# Nanobody recognition of fungal prefoldin subunit 6

Target, fungal prefoldin subunit 6: MSAPSVDLQAASAEYQKLQLELANTIEGRQRLEAQLSENEAVKKEFEQLTQENTVYKLLGPVLVKQDQADAKANVNKRLEFIQSEIKRLEGQLKELQSKQEKKKQEVGF

Starting nanobody, numbered sequentially rather than by an antibody scheme: DVQLVESGGGLVQPGGSLRLSCAASESFLGFQRYAWYRQGPGEQRELVAVIYGDVLLIYADSVKGRFTISRDNAKNMVYLLMSNLRPEDTAVYYCNRNPDQPWGQGTQVTVSS

A model of the two together, with the target as the first chain:
Amino acid sequence: MSAPSVDLQAASAEYQKLQLELANTIEGRQRLEAQLSENEAVKKEFEQLTQENTVYKLLGPVLVKQDQADAKANVNKRLEFIQSEIKRLEGQLKELQSKQEKKKQEVGF
Amino acid sequence: DVQLVESGGGLVQPGGSLRLSCAASESFLGFQRYAWYRQGPGEQRELVAVIYGDVLLIYADSVKGRFTISRDNAKNMVYLLMSNLRPEDTAVYYCNRNPDQPWGQGTQVTVSS
């Protein structure tokens, strides 16, 4: 019964702030997941290329033939970046969910 | 939802030209994939062209040299400029970012004399 004294008004304000941060972080993760799926399709397309397929790079108004190996490496690098960002946001979500649960107990009790 | 709206199709004679359009959306990370696909009568949908961001382009062999994919970042538009059209190019054309997402209605291109 000896719960610590808390400023319920301040605790409620922090809980609402955490809800907003969670919503924003969830939306950010959803956008990155869509980007990941999009770039996985790109990777599949590059894996199916033959020597008969031509990849171009646009430099201003000019198309320059692009080496397929360099294009593939670029796509893989983008995938690695997106995956690392999703992992970072998942860690952030776990932290925010833990803080939200603690704050919920403070205002709900 | 995430579907794009295609436009610019029509009836054209062999050897003619059309420009197809779809609205582009922003990418979270500053890179976007846009692709044109087509599906002829009784055929499976096939990839026609892809643009990644504004610098990497892929074309199906059947359209290489005749079709050009491009984007206008100021207008958030992606285009497929089709030239020297052939009856074999008759199809419903679709624009998308991710082939695993629902497809739009497409835009009909009919090449007939």

All structures and binding effects described here were computed and are not experimental observations.

## Ser27→Arg and Leu57→Pro

Introducing Ser27→Arg and Leu57→Pro into the binder decreased its predicted affinity for the target, and the mutant could not be placed reliably. In the parent, the starting nanobody, Ser27 of CDR1 made no lasting contact. Leu57 of CDR2 paired its backbone with that of target Tyr56 and packed against target Tyr56 and Leu63. Proline lacks an amide hydrogen and fits poorly into strands, making it the likelier cause.

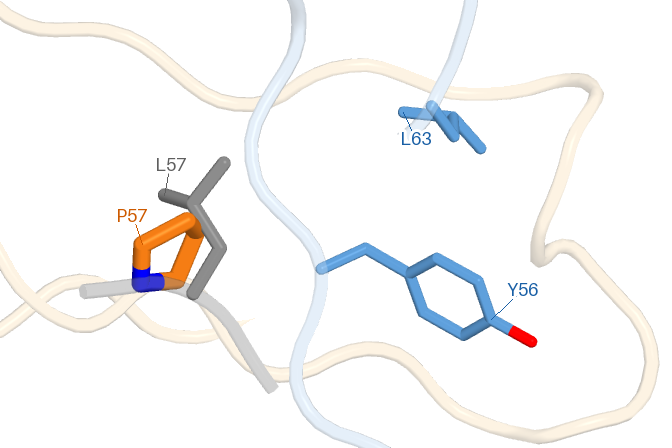
Leu57→Pro near target Tyr56 and Leu63, with the old side chain in gray, the new one in orange and target residues in blue. Dashes in these pictures mark polar contacts in a single prediction; some don't hold up in repeat predictions, and the text doesn't count them.

## Arg33→Lys and Asp100→Asn

According to the structural model, Arg33→Lys with Asp100→Asn decreased binding and left no convincing pose. Arg33 of CDR1 had formed a salt bridge with target Glu45, lain against Glu38 and Val42, and hydrogen-bonded to Glu38 through its backbone. Asp100 of CDR3 had only grazed target Ser37. Lysine keeps the charge but lacks arginine's reach and flat guanidinium group, which may have mattered.

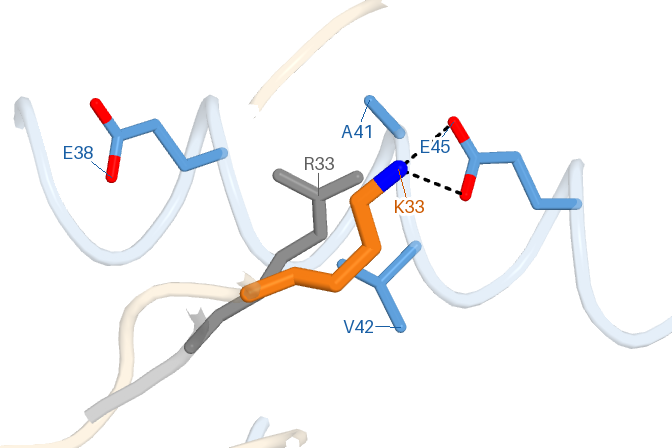
Arg33→Lys beside target Glu38, Ala41, Val42 and Glu45.

## Tyr52→Asp and Leu56→Ile

Carrying Tyr52→Asp and Leu56→Ile, both in CDR2, the binder was expected to attach less firmly, and its position became uncertain. Tyr52 had rested on target Val42, while Leu56 had brushed target Val55, Tyr56, Gln66 and Asn74. Aspartate probably suited this site poorly, since it replaced a ring with a negative charge beside a helix already bearing glutamates.

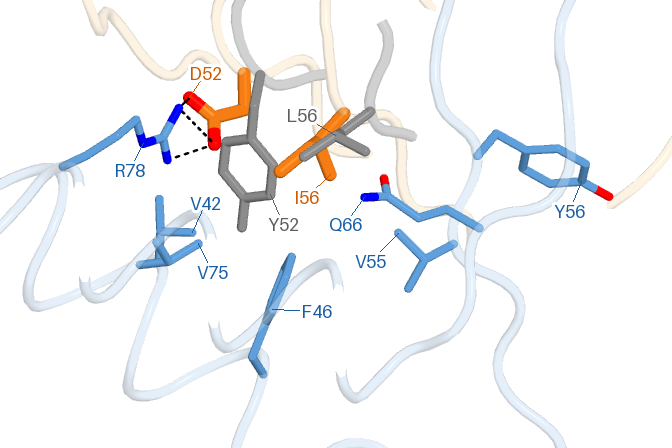
Tyr52→Asp and Leu56→Ile among target Val42, Phe46, Val55 and Tyr56.

## Leu56→Arg and Arg97→Phe

Introducing Leu56→Arg and Arg97→Phe lowered the predicted affinity, with no dependable complex to inspect. Arg97 of CDR3 had packed against target Glu38 and formed a salt bridge with it, which phenylalanine cannot do. Arginine at binder position 56 would also have brought a charge toward nonpolar target side chains. Either change could have been responsible.

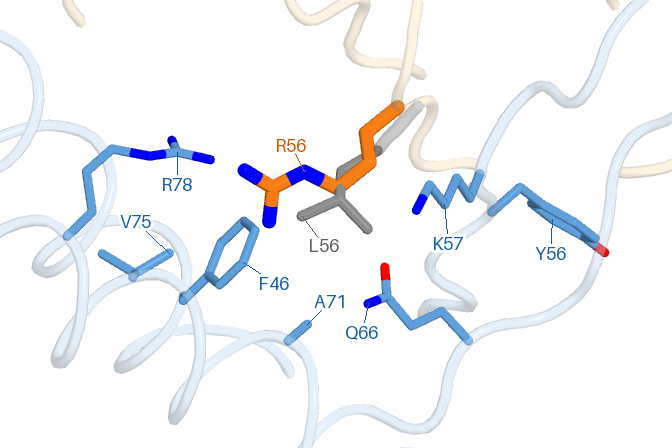
Leu56→Arg near target Phe46, Lys57, Ala71 and Val75.

## Leu57→Pro and Arg97→Thr

In the structural model, Leu57→Pro with Arg97→Thr decreased binding, and no settled pose emerged. Proline again threatened the backbone pairing with target Tyr56, while the short, neutral threonine could not reproduce the salt bridge to target Glu38. The two effects could not be separated.

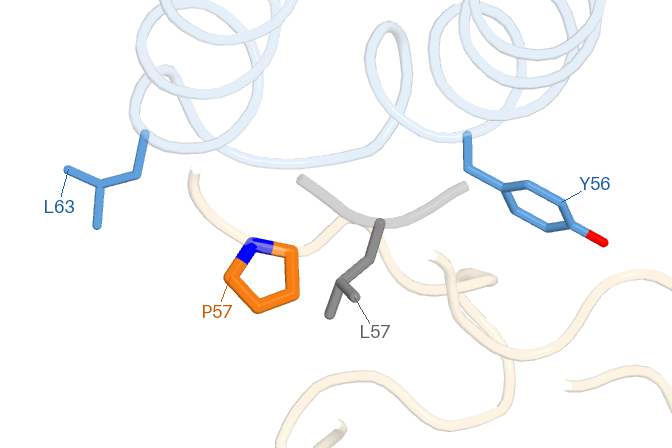
Leu57→Pro beside target Tyr56 and Leu63.

## Arg33→Gln and Tyr59→Ser

With Arg33→Gln and Tyr59→Ser, the binder was predicted to attach less firmly and could not be positioned with confidence. Glutamine removed the charge that had paired with target Glu45. In CDR2, serine removed the ring that had lain against target Tyr56. The mutant thus plausibly lost support on both the target's helix and its strand.

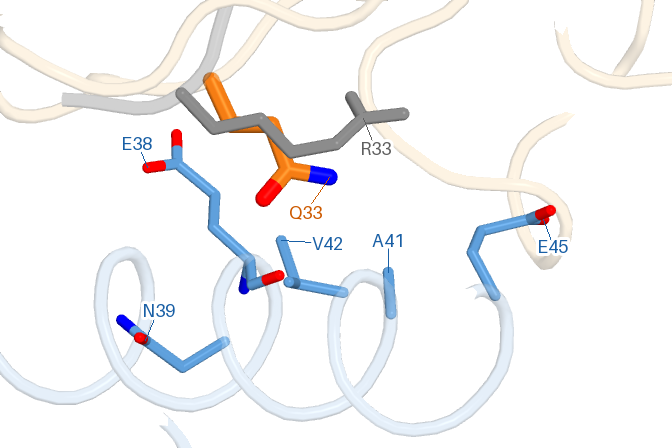
Arg33→Gln near target Glu38, Val42 and Glu45.

## Tyr34→Met and Gly53→Lys

Introducing Tyr34→Met and Gly53→Lys increased the predicted affinity, and this mutant became the parent. Position 34 in CDR1 made no steady contact before or after. In CDR2, Lys53 lay near the like charge of target Arg78, where glycine had made no lasting contact, so the substituted residues did not directly explain the gain.

The benefit may have come from adjustments nearby. Binder Gln32 gained packing on target Gln35 and a backbone hydrogen bond to Glu38, and binder Leu56 settled against target Gln66, although binder Phe31 left target Arg78.

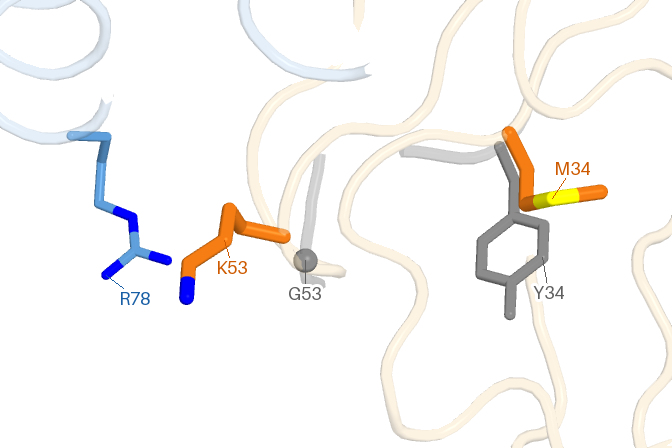
Gly53→Lys and Tyr34→Met, shown with target Arg78.

## Gln32→Tyr and Asn98→Ser

According to the model, Gln32→Tyr with Asn98→Ser decreased binding. In CDR1, Tyr32 packed on target Glu38 but lost glutamine's backbone hydrogen bond to it and the contact with target Gln35. In CDR3, Asn98 had packed and hydrogen-bonded against target Ser37, whereas the shorter serine made no steady contact. Binder Leu56 also left target Ala71. These losses together may have outweighed the separation of binder Lys53 from target Arg78.

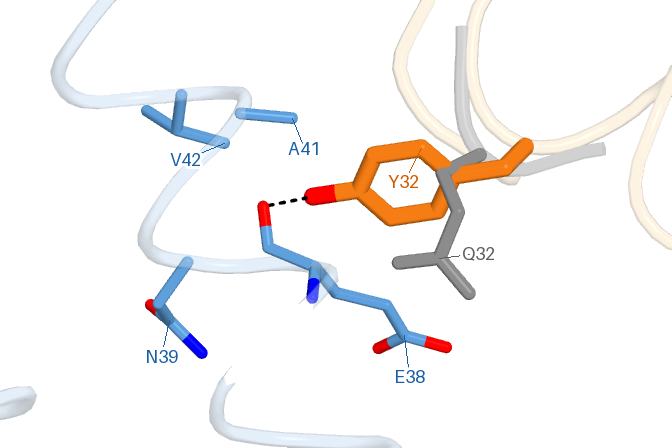
Gln32→Tyr near target Glu38, Asn39, Ala41 and Val42, with the old binder laid onto the new pose.

## Gln32→Pro and Leu56→Trp

Carrying Gln32→Pro and Leu56→Trp, the binder was expected to attach more firmly, and both substitutions were kept. Pro32 packed on target Glu38, giving up glutamine's hydrogen bond and its contact with Gln35. Leu56 had touched target Phe46, Val55, Gln66 and Ala71. Trp56 retained Phe46, Val55 and Ala71 and also reached target Val42, Lys57, Asn74 and Val75.

The broad indole ring probably filled this largely nonpolar hollow between helices and strand more completely, although its contribution was not isolated. Meanwhile, binder Tyr52 gained packing on target Ala41 and hydrogen bonds to the Ala41 backbone and Glu45. Binder Arg33 stopped packing on the helix but kept its salt bridge.

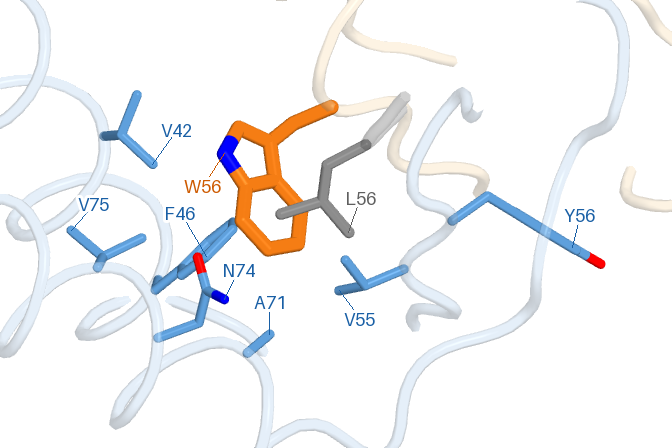
Leu56→Trp among target Val42, Phe46, Val55, Ala71, Asn74 and Val75.

## Arg33→Leu and Leu57→Asn

Introducing Arg33→Leu and Leu57→Asn greatly decreased the predicted affinity and left no credible pose. Leucine could not maintain the salt bridge to target Glu45. Asparagine could in principle still pair its backbone with target Tyr56, but its polar amide was presumably a poor partner for target Leu63.

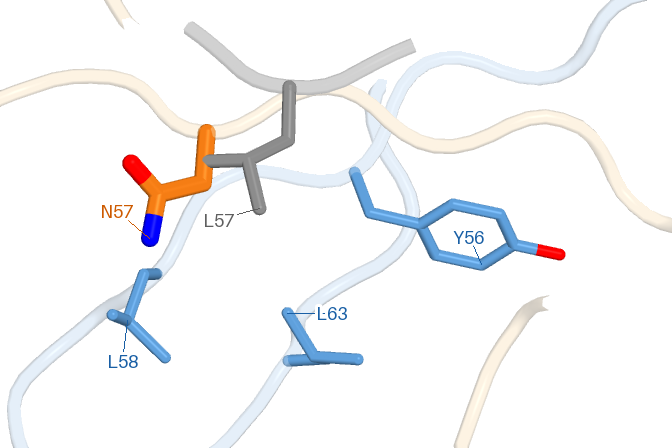
Leu57→Asn near target Tyr56, Leu58 and Leu63.

## Leu57→Met

The structural model indicated that Leu57→Met alone decreased binding. Methionine preserved both the backbone bond to target Tyr56 and the packing on Leu63, and binder Val55 even gained contact with target Lys57. The contacts therefore did not account for the loss. One possibility is the greater cost of ordering methionine's flexible side chain.

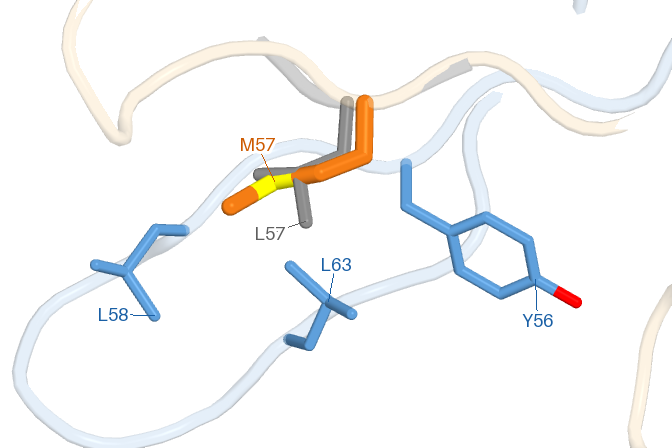
Leu57→Met beside target Tyr56, Leu58 and Leu63.

## Arg33→Tyr and Tyr52→Asn

With Arg33→Tyr and Tyr52→Asn, the binder was predicted to attach far less firmly, and its placement was unresolved. Arg33 had supplied the countercharge to target Glu45, and Tyr52 had covered target Ala41, Val42 and Glu45 while hydrogen-bonding to the helix. Losing both charge and ring probably undermined the hold on this helical face.

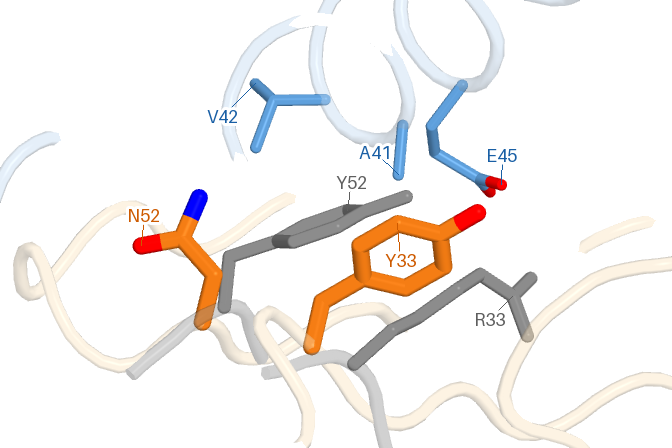
Arg33→Tyr and Tyr52→Asn facing target Ala41, Val42 and Glu45.

## Tyr52→Phe

Introducing Tyr52→Phe increased the predicted affinity, giving a new parent. Phenylalanine kept the packing on target Ala41, Val42 and Glu45 but lost the hydrogen bonds to the Ala41 backbone and Glu45. Because only a hydroxyl was removed, the result suggested that the ring was the useful part. A polar group must shed water to enter an interface, and its new hydrogen bonds do not always repay that cost.

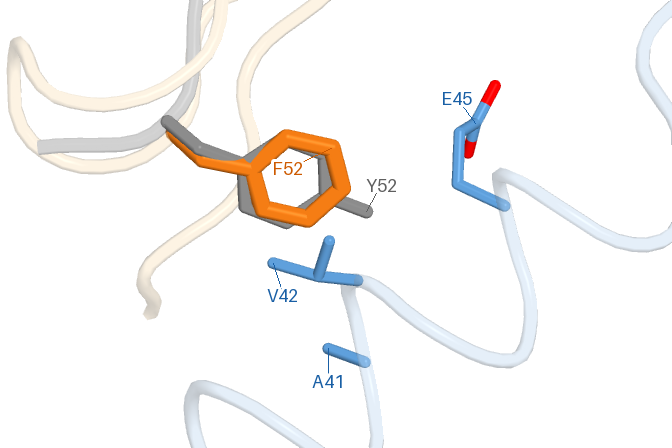
Tyr52→Phe against target Ala41, Val42 and Glu45.

## Leu57→Tyr

According to the model, Leu57→Tyr left binding essentially unaffected, and the parent retained leucine. Tyrosine made the same backbone bond to target Tyr56 and likewise packed on Leu63. The site apparently had room for a ring but offered it no additional partner. Given the methionine result, nonpolar bulk alone did not seem sufficient here.

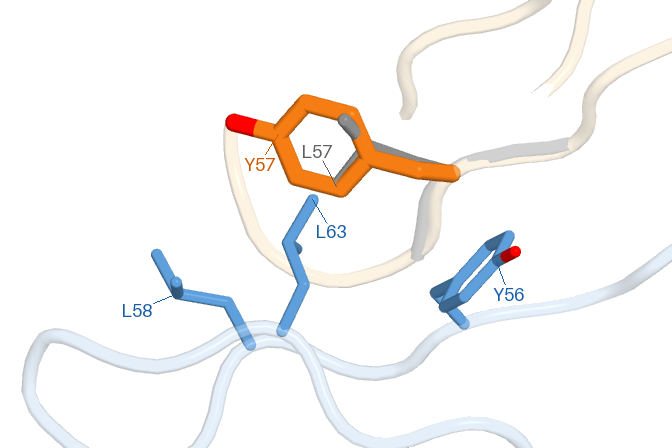
Leu57→Tyr near target Tyr56, Leu58 and Leu63.

## Asp54→Ala and Val55→Gly

Carrying Asp54→Ala and Val55→Gly in CDR2, the binder was expected to attach more firmly, and the pair was carried forward. Asp54 had only skimmed target Leu58, whereas Ala54 packed on target Glu38, an approach plausibly eased by removing the negative charge. Gly55 kept valine's backbone bond to target Leu58 and may have let the loop turn more freely. Elsewhere, binder Ile58 gained contact with target Asn53, and binder Val50 left target Glu45. Neither substitution could be credited alone.

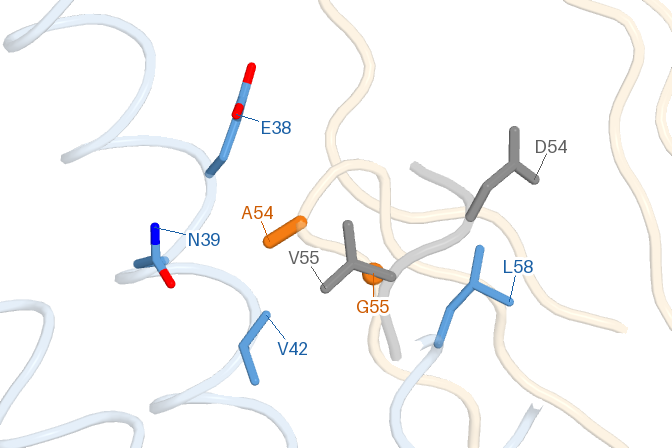
Asp54→Ala and Val55→Gly near target Glu38, Asn39, Val42 and Leu58.

## Leu29→Ser and Asn98→Asp

Introducing Leu29→Ser and Asn98→Asp left the predicted affinity about unchanged, so neither was adopted. Position 29 in CDR1 and position 98 in CDR3 lacked steady target contacts in both parent and mutant. Asn98 had once engaged target Ser37 but no longer did so in this parent, which probably explained the tolerance.

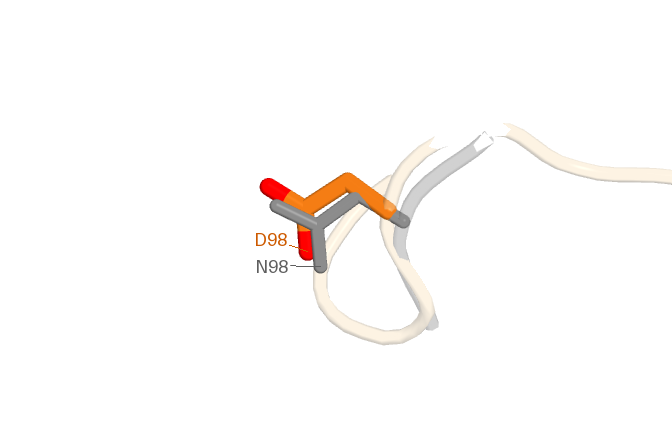
Asn98→Asp, with no target residue close enough to be drawn.

## The resulting design

The best design combined Gln32→Pro, Tyr34→Met, Tyr52→Phe, Gly53→Lys, Asp54→Ala, Val55→Gly and Leu56→Trp. It was predicted to bind far better than the starting nanobody, with a confidently modelled interface.

Its sequence: DVQLVESGGGLVQPGGSLRLSCAASESFLGFPRMAWYRQGPGEQRELVAVIFKAGWLIYADSVKGRFTISRDNAKNMVYLLMSNLRPEDTAVYYCNRNPDQPWGQGTQVTVSS

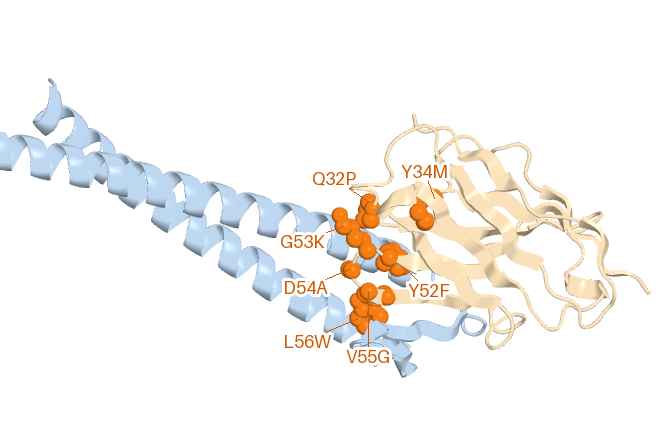
The final complex, with the target in pale blue, the binder in pale orange and side chains that differ from the start as orange spheres.

## What the predictions favored for this target

The modelled interface rested mainly on CDR2, running along a target strand. Binder Gly55, Leu57, Tyr59 and framework Asp61 formed backbone hydrogen bonds with target Leu58, Tyr56, Thr54 and Glu52, respectively, and framework Lys64 also bonded to Thr54. Nonpolar side chains reinforced this pairing. The predictions favored tryptophan at binder position 56 for the hollow around target Phe46, and leucine or tyrosine at 57 against target Leu63. Binder Ile58 and Tyr59 were retained against target Phe46 and Tyr56, respectively.

On the acidic helix, the predictions favored a ring at binder position 52, with phenylalanine preferred to tyrosine, and positive charges facing the glutamates. Binder Arg33 paired with target Glu45, while Lys53 ultimately paired with target Glu38, beside the small, neutral Pro32 and Ala54.

Methionine at binder position 57 was disfavored in isolation. The other warnings came from paired substitutions and were less certain: the predictions argued against proline or asparagine at 57, small polar residues at 52 or 59, arginine at 56, and replacing Arg33, even with lysine.